How can a binder cover a largely helical surface where oily methionines and aromatic rings lie beside negatively charged glutamates? Nonpolar groups favor burial, while carboxylates need polar partners to replace the water they lose. Here a nanobody (VHH) meets this problem on the acyl carrier protein of Barnesiella. Nothing is tested in the laboratory: all structures and effects on binding are a model's predictions.

Target sequence: MEENRFVQLVAGMLYRTDRDSVTPETRYKGLKEWNFLFEVSLAMMLEEEYHVEVTPEDFSSTGTLDELFRRVCAPRLVNKD

Starting nanobody: DVQLVESGGGLVQPGGSLRLSCAASGFTSSLKIMGWFRQAPGKEREFIGAITTRSGSTYYAISERGRFTISRDNSKNTLYLQMNSLRPEDTAVYYCAATDRYLFDPEIAELWDYWGQGTLVTVSS

A model of the two together, with the target as the first chain:
Amino acid sequence: MEENRFVQLVAGMLYRTDRDSVTPETRYKGLKEWNFLFEVSLAMMLEEEYHVEVTPEDFSSTGTLDELFRRVCAPRLVNKD
Amino acid sequence: DVQLVESGGGLVQPGGSLRLSCAASGFTSSLKIMGWFRQAPGKEREFIGAITTRSGSTYYAISERGRFTISRDNSKNTLYLQMNSLRPEDTAVYYCAATDRYLFDPEIAELWDYWGQGTLVTVSS
């Protein structure tokens, strides 16, 4: 599933958080690794892997990984359920 | 496994330029980002910048002031660091690094998977 792959890619970015604890419901701004640079790194990953443009509003408007994925990637990913 | 070999280091006068190369070999198709670090005597490794392996987007440490440029060739097996307007403070061992994952903070050297042996750059009159 495309969202599951996104969650796995985010989990792979982490060092201080158990990767198995990361789910679509994870509040990514509450991760131990969260800082200004993590937001930049998330944008880089999304743009590189999904070929999308990411804006600061995308981060300010979302709290969970599921919300972020659906806001940024879902318009390009139909029929994934 | 991935192997990284830096080259191009040497002695250069202040104000000079130098181009470093990093040849990547082995299982390179899984790499997501490549980058450059440096380590001056008695200091920790310092991040210089990184480049993504698909699109070639670059990110530079906030401390860099546009004197250094990171690029990859079209074959995507060689990473470059162009250094201009070199200063004695740039004297360091320069390291190529790579990883098969995105990192929450690419400036943290401990998080990178693969490293070269380094190439010495000396900036002195």
């Amino acid at each position: 599933m495309e969202e599951n792959r996104f969650v796995q890619l985010v989990a792979g970015m982490l060092y201080r958080t158990d990767r198995d604890s990361v789910t679509p419901e994870t509040r990514y701004k509450g991760l131990k690794e969260w800082n200004f640079l993590f937001e930049v790194s998330l944008a880089m990953m999304l743009e590189e892997e999904y070929h999308v443009e990411v804006t600061p509003e995308d981060f300010s408007s979302t709290g969970t990984l599921d919300e972020l994925f659906r806001r940024v990637c879902a318009p390009r990913l139909v029929n994934k359920d | 496994d991935v192997q990284l070999v830096e080259s191009g280091g040497g002695l250069v006068q202040p104000g000079g330029s130098l181009r470093l190369s990093c040849a990547a070999s082995g299982f390179t198709s899984s790499l997501k980002i490549m980058g450059w670090f440096r380590q001056a005597p008695g200091k920790e490794r310092e991040f210089i910048g990184a480049i993504t392996t698909r699109s070639g987007s670059t990110y530079y440490a906030i401390s860099e002031r546009g004197r250094f440029t990171i690029s990859r060739d079209n074959s995507k097996n060689t990473l470059y660091l162009q250094m201009n307007s070199l200063r004695p403070e740039d004297t360091a061992v320069y390291y190529c690094a790579a990883t098969d994952r995105y990192l929450f903070d690419p400036e943290i050297a401990e998080l990178w998977d693969y490293w070269g042996q380094g190439t010495l750059v000396t900036v002195s009159s």

Numbering is sequential along each chain and follows no antibody scheme. Each variant is made from, and compared with, the current lead, initially the starting nanobody.

## Variant 1: Tyr102Arg

Q: The binder's CDR3 residue Tyr102 lies against target Met13, Met45, Glu48 and Glu49, hydrogen-bonding to Glu49. What does Tyr102Arg do?

A: Predicted affinity falls sharply, and no reliable pose emerges. Arginine's charge might suit the glutamates, but it probably cannot replace a ring against the methionines.

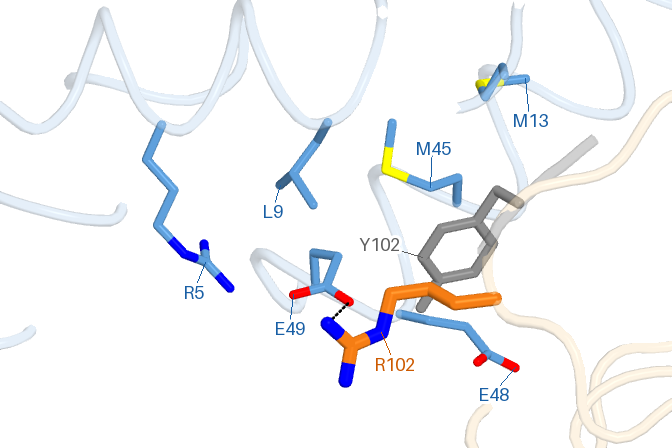
Tyr102Arg, with the old side chain gray, the new one orange, and target residues including Met13, Met45, Glu48 and Glu49 blue. The close-ups each come from a single predicted structure, whose polar contacts are dashed; the text counts only contacts that most of the models share.

## Variant 2: Arg54Asn

Q: In CDR2, Arg54 rests on target Glu48 and hydrogen-bonds to it through the binder's backbone. How does Arg54Asn fare?

A: It is a much poorer predicted binder, with uncertain placement. Asparagine keeps the backbone atoms, so the loss likely reflects arginine's reach or charge.

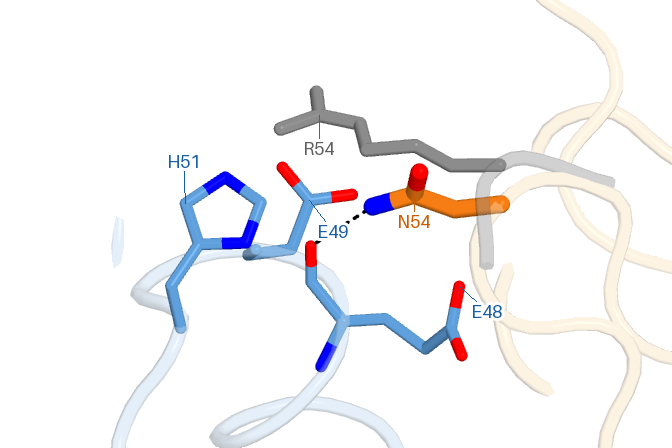
Arg54Asn beside target Glu48, Glu49 and His51.

## Variant 3: Ser55Arg

Q: Binder Ser55 hydrogen-bonds to target Glu48 through both backbone and hydroxyl. What follows from Ser55Arg?

A: Computed binding is about level, so serine stays. Arginine keeps the backbone bond and leans on Glu48, perhaps offsetting the lost hydroxyl.

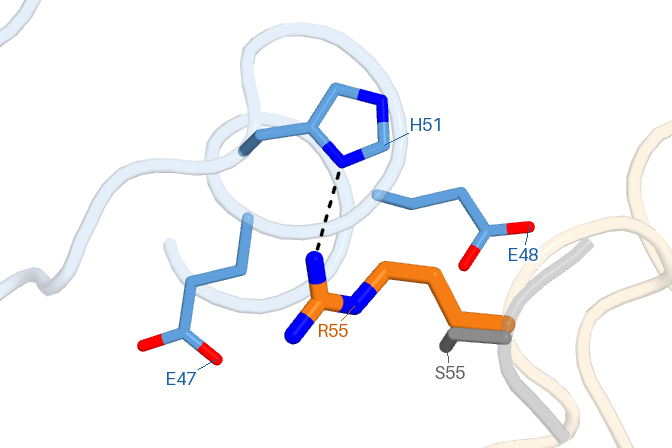
Ser55Arg with target Glu47, Glu48 and His51.

## Variant 4: Leu103Ile

Q: The backbone of CDR3's Leu103 hydrogen-bonds to target Ser41. How does Leu103Ile compare?

A: It ranks about the same and is not kept. The bond survives, plausibly because it needs no particular side chain, and binder Thr53 adds a backbone bond to target Glu48.

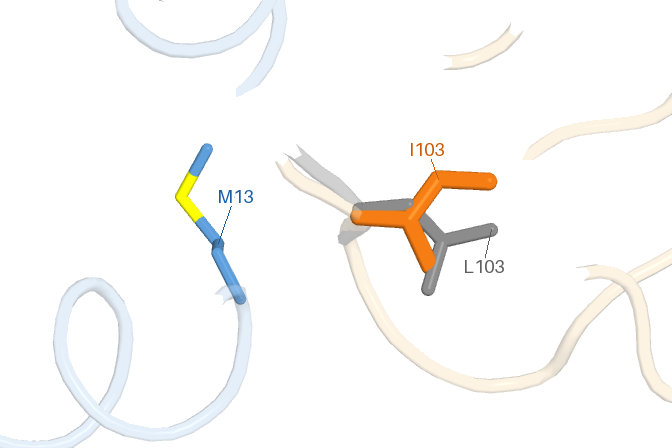
Leu103Ile near target Met13.

## Variant 5: Tyr59Val

Q: CDR2's Tyr59 sits against target Met44. What is expected of Tyr59Val?

A: It is expected to reduce affinity, and the model cannot settle on a pose. Valine is nonpolar but may be too short to reach this helix.

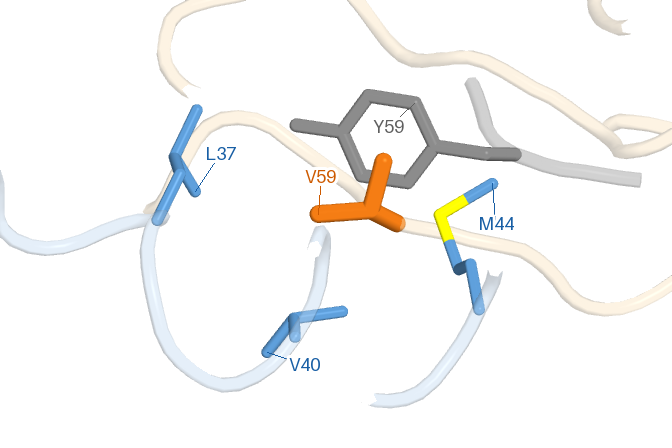
Tyr59Val with target Leu37, Val40 and Met44.

## Variant 6: Phe104Lys

Q: CDR3's Phe104 touches target Met13, Tyr15, Arg16, Glu33 and Phe38, while its backbone hydrogen-bonds to Ser41 and the Met13 backbone. What does Phe104Lys do?

A: Computed binding goes down steeply, leaving no dependable pose. A long, charged side chain may be costly to fit among these partly nonpolar neighbors.

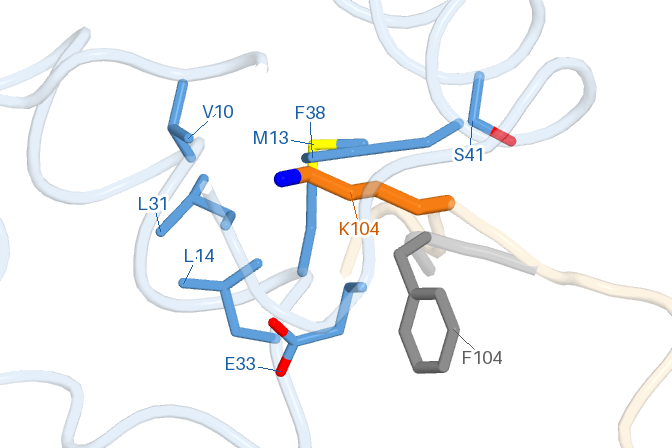
Phe104Lys laid onto the current lead's pose, with target Met13, Glu33, Phe38 and Ser41.

## Variant 7: Arg54Ser

Q: Arg54Ser puts a small hydroxyl side chain where the binder's arginine lies against target Glu48. How does it rank?

A: It ranks lower, and its contacts cannot be read with confidence. Like asparagine, serine is short and neutral, suggesting again that length or positive charge matters here.

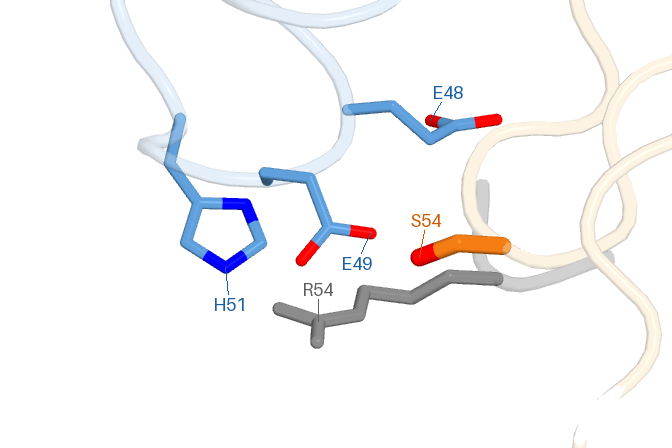
Arg54Ser beside target Glu48, Glu49 and His51.

## Variant 8: Phe104Leu

Q: Phe104Leu puts an aliphatic group where the binder's ring meets target Met13, Tyr15 and Phe38. What happens?

A: Predicted affinity falls, and the binding geometry is unresolved. Being nonpolar is apparently not enough, and leucine's branched shape may fit this space awkwardly.

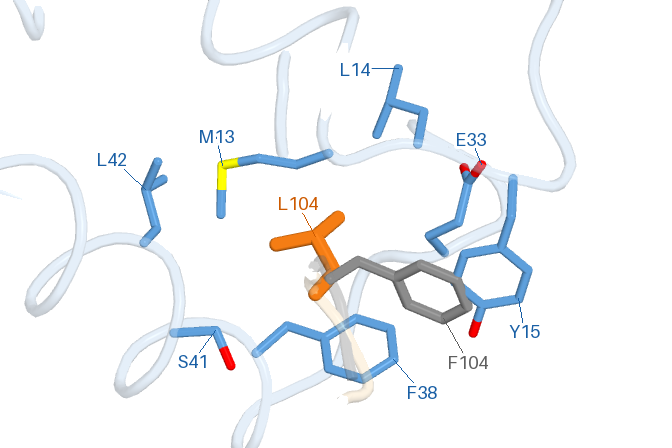
Phe104Leu among target Met13, Tyr15, Glu33 and Phe38.

## Variant 9: Thr52Ser

Q: CDR2's Thr52 both touches and hydrogen-bonds to target Glu48. What does removing a methyl group with Thr52Ser do?

A: The result is a far poorer predicted binder with no trustworthy pose. The methyl may supply packing or hold the hydroxyl toward the carboxylate.

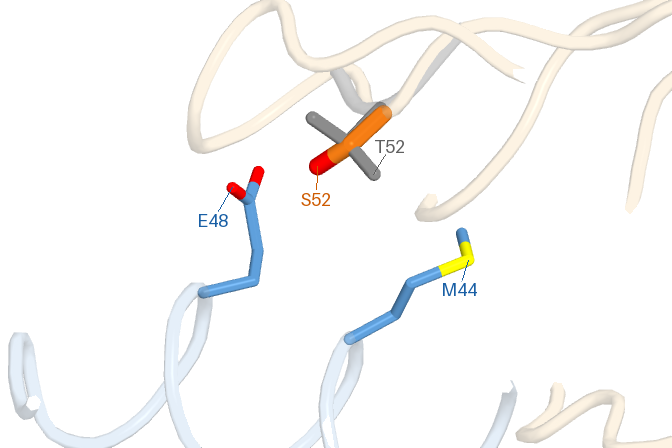
Thr52Ser laid onto the current lead's pose, with target Met44 and Glu48.

## Variant 10: Tyr102Lys

Q: Binder Tyr102 spans target Met13, Met45, Glu48 and Glu49. How does Tyr102Lys fare?

A: It ranks far lower and cannot be placed reliably. As with arginine, a flexible cation seems no substitute for a ring bearing a hydroxyl.

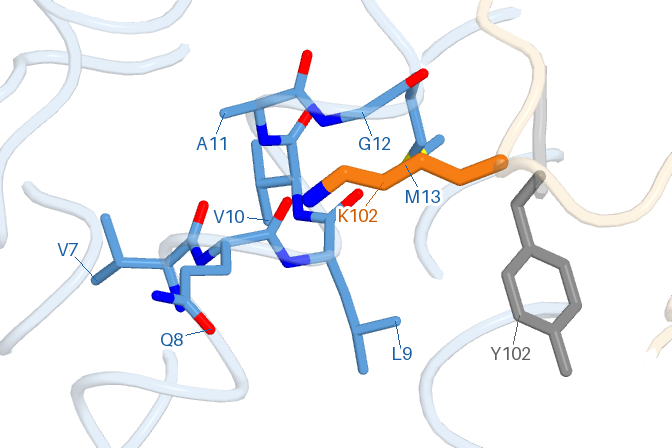
Tyr102Lys laid onto the current lead's pose, with target Val7 through Met13.

## Variant 11: Glu110Gln

Q: CDR3's Glu110 has no consistent contact with the target. What comes of neutralizing it with Glu110Gln?

A: Predicted affinity is essentially unchanged, so glutamate stays. The pose shifts: binder Leu103 reaches target Tyr15 and Phe38, and binder Phe104 reaches Val40. Binder Lys32 loses its salt bridge to target Glu49 but leaves the like-charged Arg5, and binder Arg101 loses its bond to target Gly12. These gains and losses may cancel.

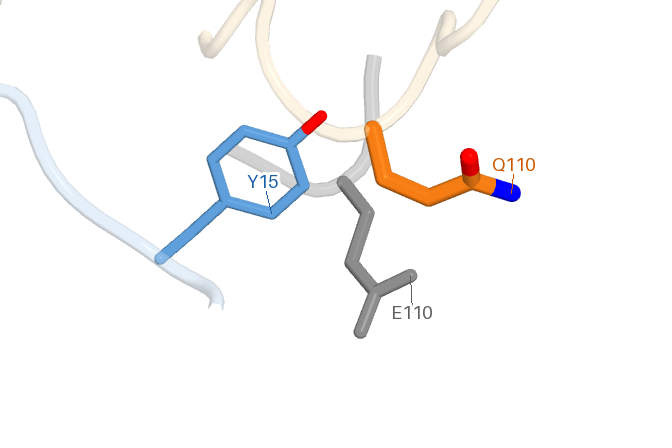
Glu110Gln with target Tyr15.

## Variant 12: Phe104Gly

Q: Phe104Gly removes the binder side chain that touches target Met13, Tyr15, Arg16, Glu33 and Phe38. What is the effect?

A: Predicted affinity rises greatly, and this becomes the current lead. Glycine keeps only the backbone bond with Met13, but binder Tyr59 and Glu107 now meet target Leu37, and binder Asp105 meets Tyr15. Losing bulk, or gaining backbone freedom, probably lets the loop settle in a way that phenylalanine, leucine and lysine hinder.

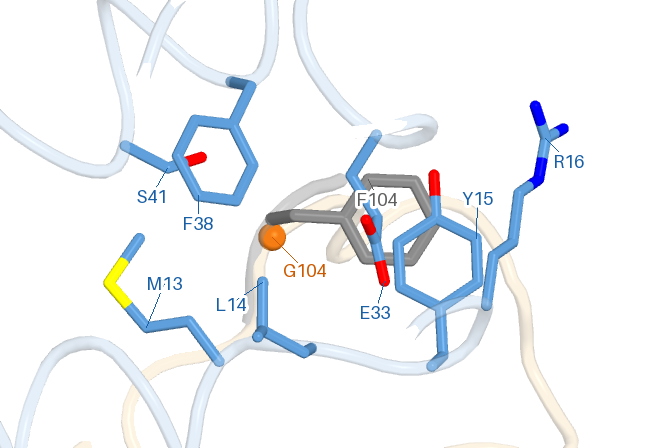
Phe104Gly among target Met13, Tyr15, Arg16, Glu33 and Phe38.

## Variant 13: Leu103Ile

Q: With Gly104 beside it, binder Leu103 still bonds to target Ser41 through its backbone. How does Leu103Ile do in this setting?

A: Computed binding holds about steady, and leucine is retained. The Ser41 bond persists, while binder Arg101 loses its bond to the target Gly12 backbone. Either isomer seems to fit.

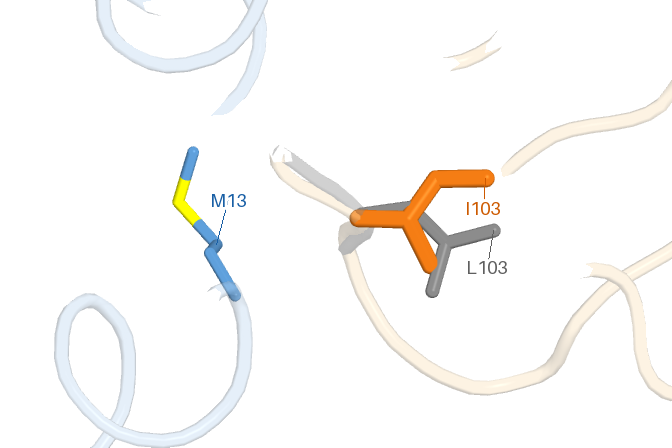
Leu103Ile beside target Met13.

## Variant 14: Pro106Leu

Q: CDR3's Pro106 rests against target Leu37. What does Pro106Leu do?

A: It is expected to enhance affinity and joins Gly104 in the current lead. Leucine contacts target Met44 instead. Its longer nonpolar side chain likely suits methionine, though release of proline's backbone constraint could also contribute.

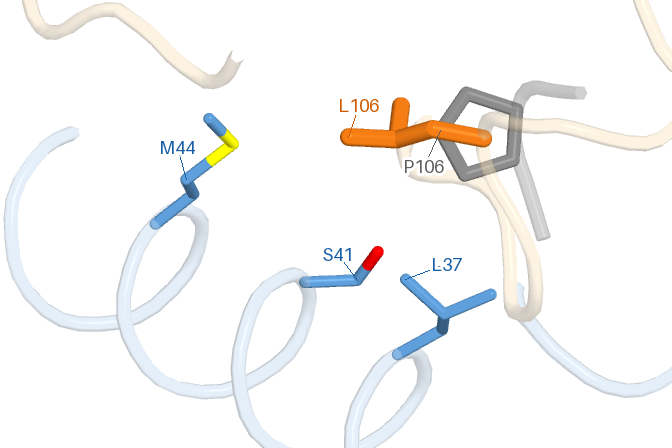
Pro106Leu with target Leu37, Ser41 and Met44.

## Variant 15: Ser55Arg

Q: Binder Ser55 still holds target Glu48 by backbone and hydroxyl. How does Ser55Arg fare alongside the altered CDR3?

A: It ranks about level and is not carried forward. Arginine keeps the backbone bond and touches target Glu47, while binder Thr53 gains a backbone bond to Glu48, apparently an even trade.

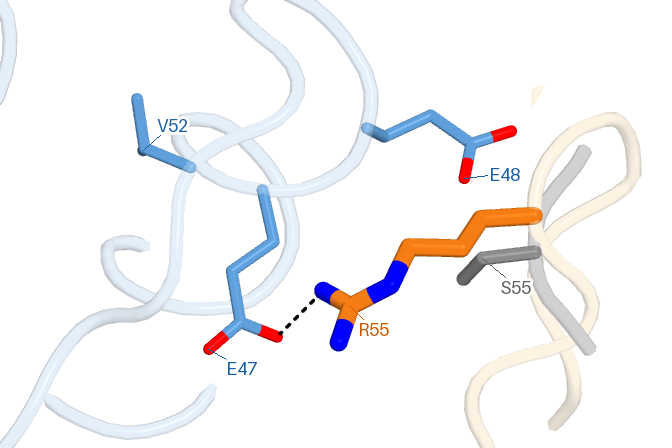
Ser55Arg with target Glu47, Glu48 and Val52.

## Variant 16: Gly104Asp

Q: Binder Gly104 shares a backbone-to-backbone hydrogen bond with target Met13. What follows from Gly104Asp?

A: Computed binding goes down sharply, so glycine stays. Aspartate loses that bond and presses against target Tyr15, Phe38 and the like-charged Glu33. Binder Asp105 and Ile108 leave Tyr15, and Leu106 leaves target Met44. Repulsion and crowding probably displace the loop, outweighing new hydrogen bonds from binder Thr53 and Ser57 to target Glu48 and Glu47, respectively.

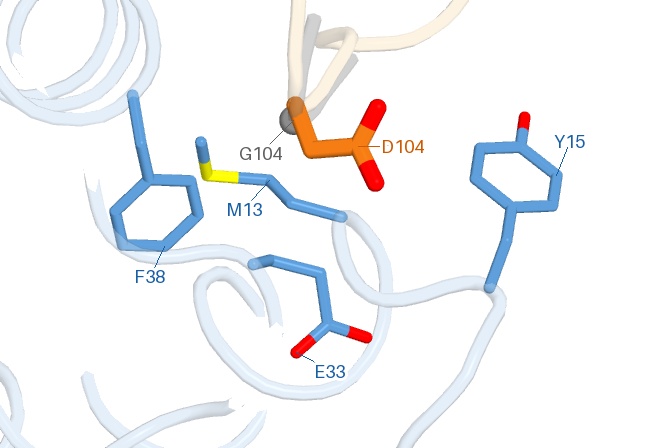
Gly104Asp among target Met13, Tyr15, Glu33 and Phe38.

## The final design

The best design overall is Phe104Gly/Pro106Leu, a far better predicted binder than the start, with a confidently modelled interface.

Final sequence: DVQLVESGGGLVQPGGSLRLSCAASGFTSSLKIMGWFRQAPGKEREFIGAITTRSGSTYYAISERGRFTISRDNSKNTLYLQMNSLRPEDTAVYYCAATDRYLGDLEIAELWDYWGQGTLVTVSS

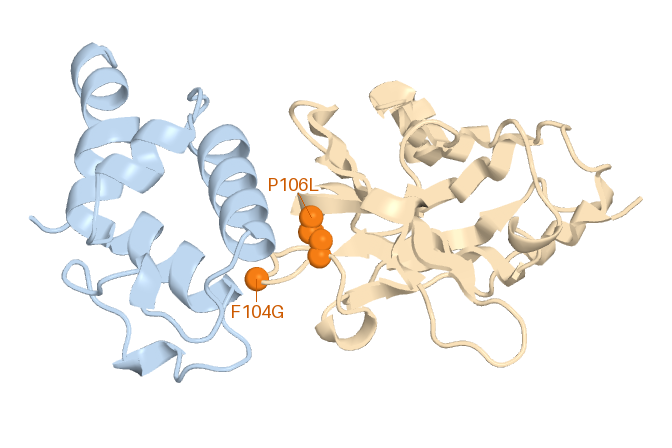
The whole final complex, with the target pale blue, the binder pale orange and the Phe104Gly/Pro106Leu positions as orange spheres.

At the target's acidic patch, the predictions favor hydrogen-bonding partners around Glu48: binder Thr52 with its methyl group, the long cation Arg54, and Ser55, where arginine is also tolerated. Binder Lys32 pairs with target Glu49, though no replacement tests it. Tyrosine is preferred at binder position 102, spanning methionines and glutamates, and at 59, which finally lies against target Phe36, Leu37 and Val40.

Within CDR3, they favor backbone hydrogen bonds from positions 103 and 104, with leucine or isoleucine at 103 and glycine at 104. Leucine at 106 reaches target Met44, while neighboring loop residues cover target Tyr15 and Leu37.

The predictions argue against shortening binder residues 52, 54 or 59, trading Tyr102 for a cation merely because glutamates are near, and placing bulk or charge at 104. A side chain with many modelled contacts may still keep the rest of its loop from fitting.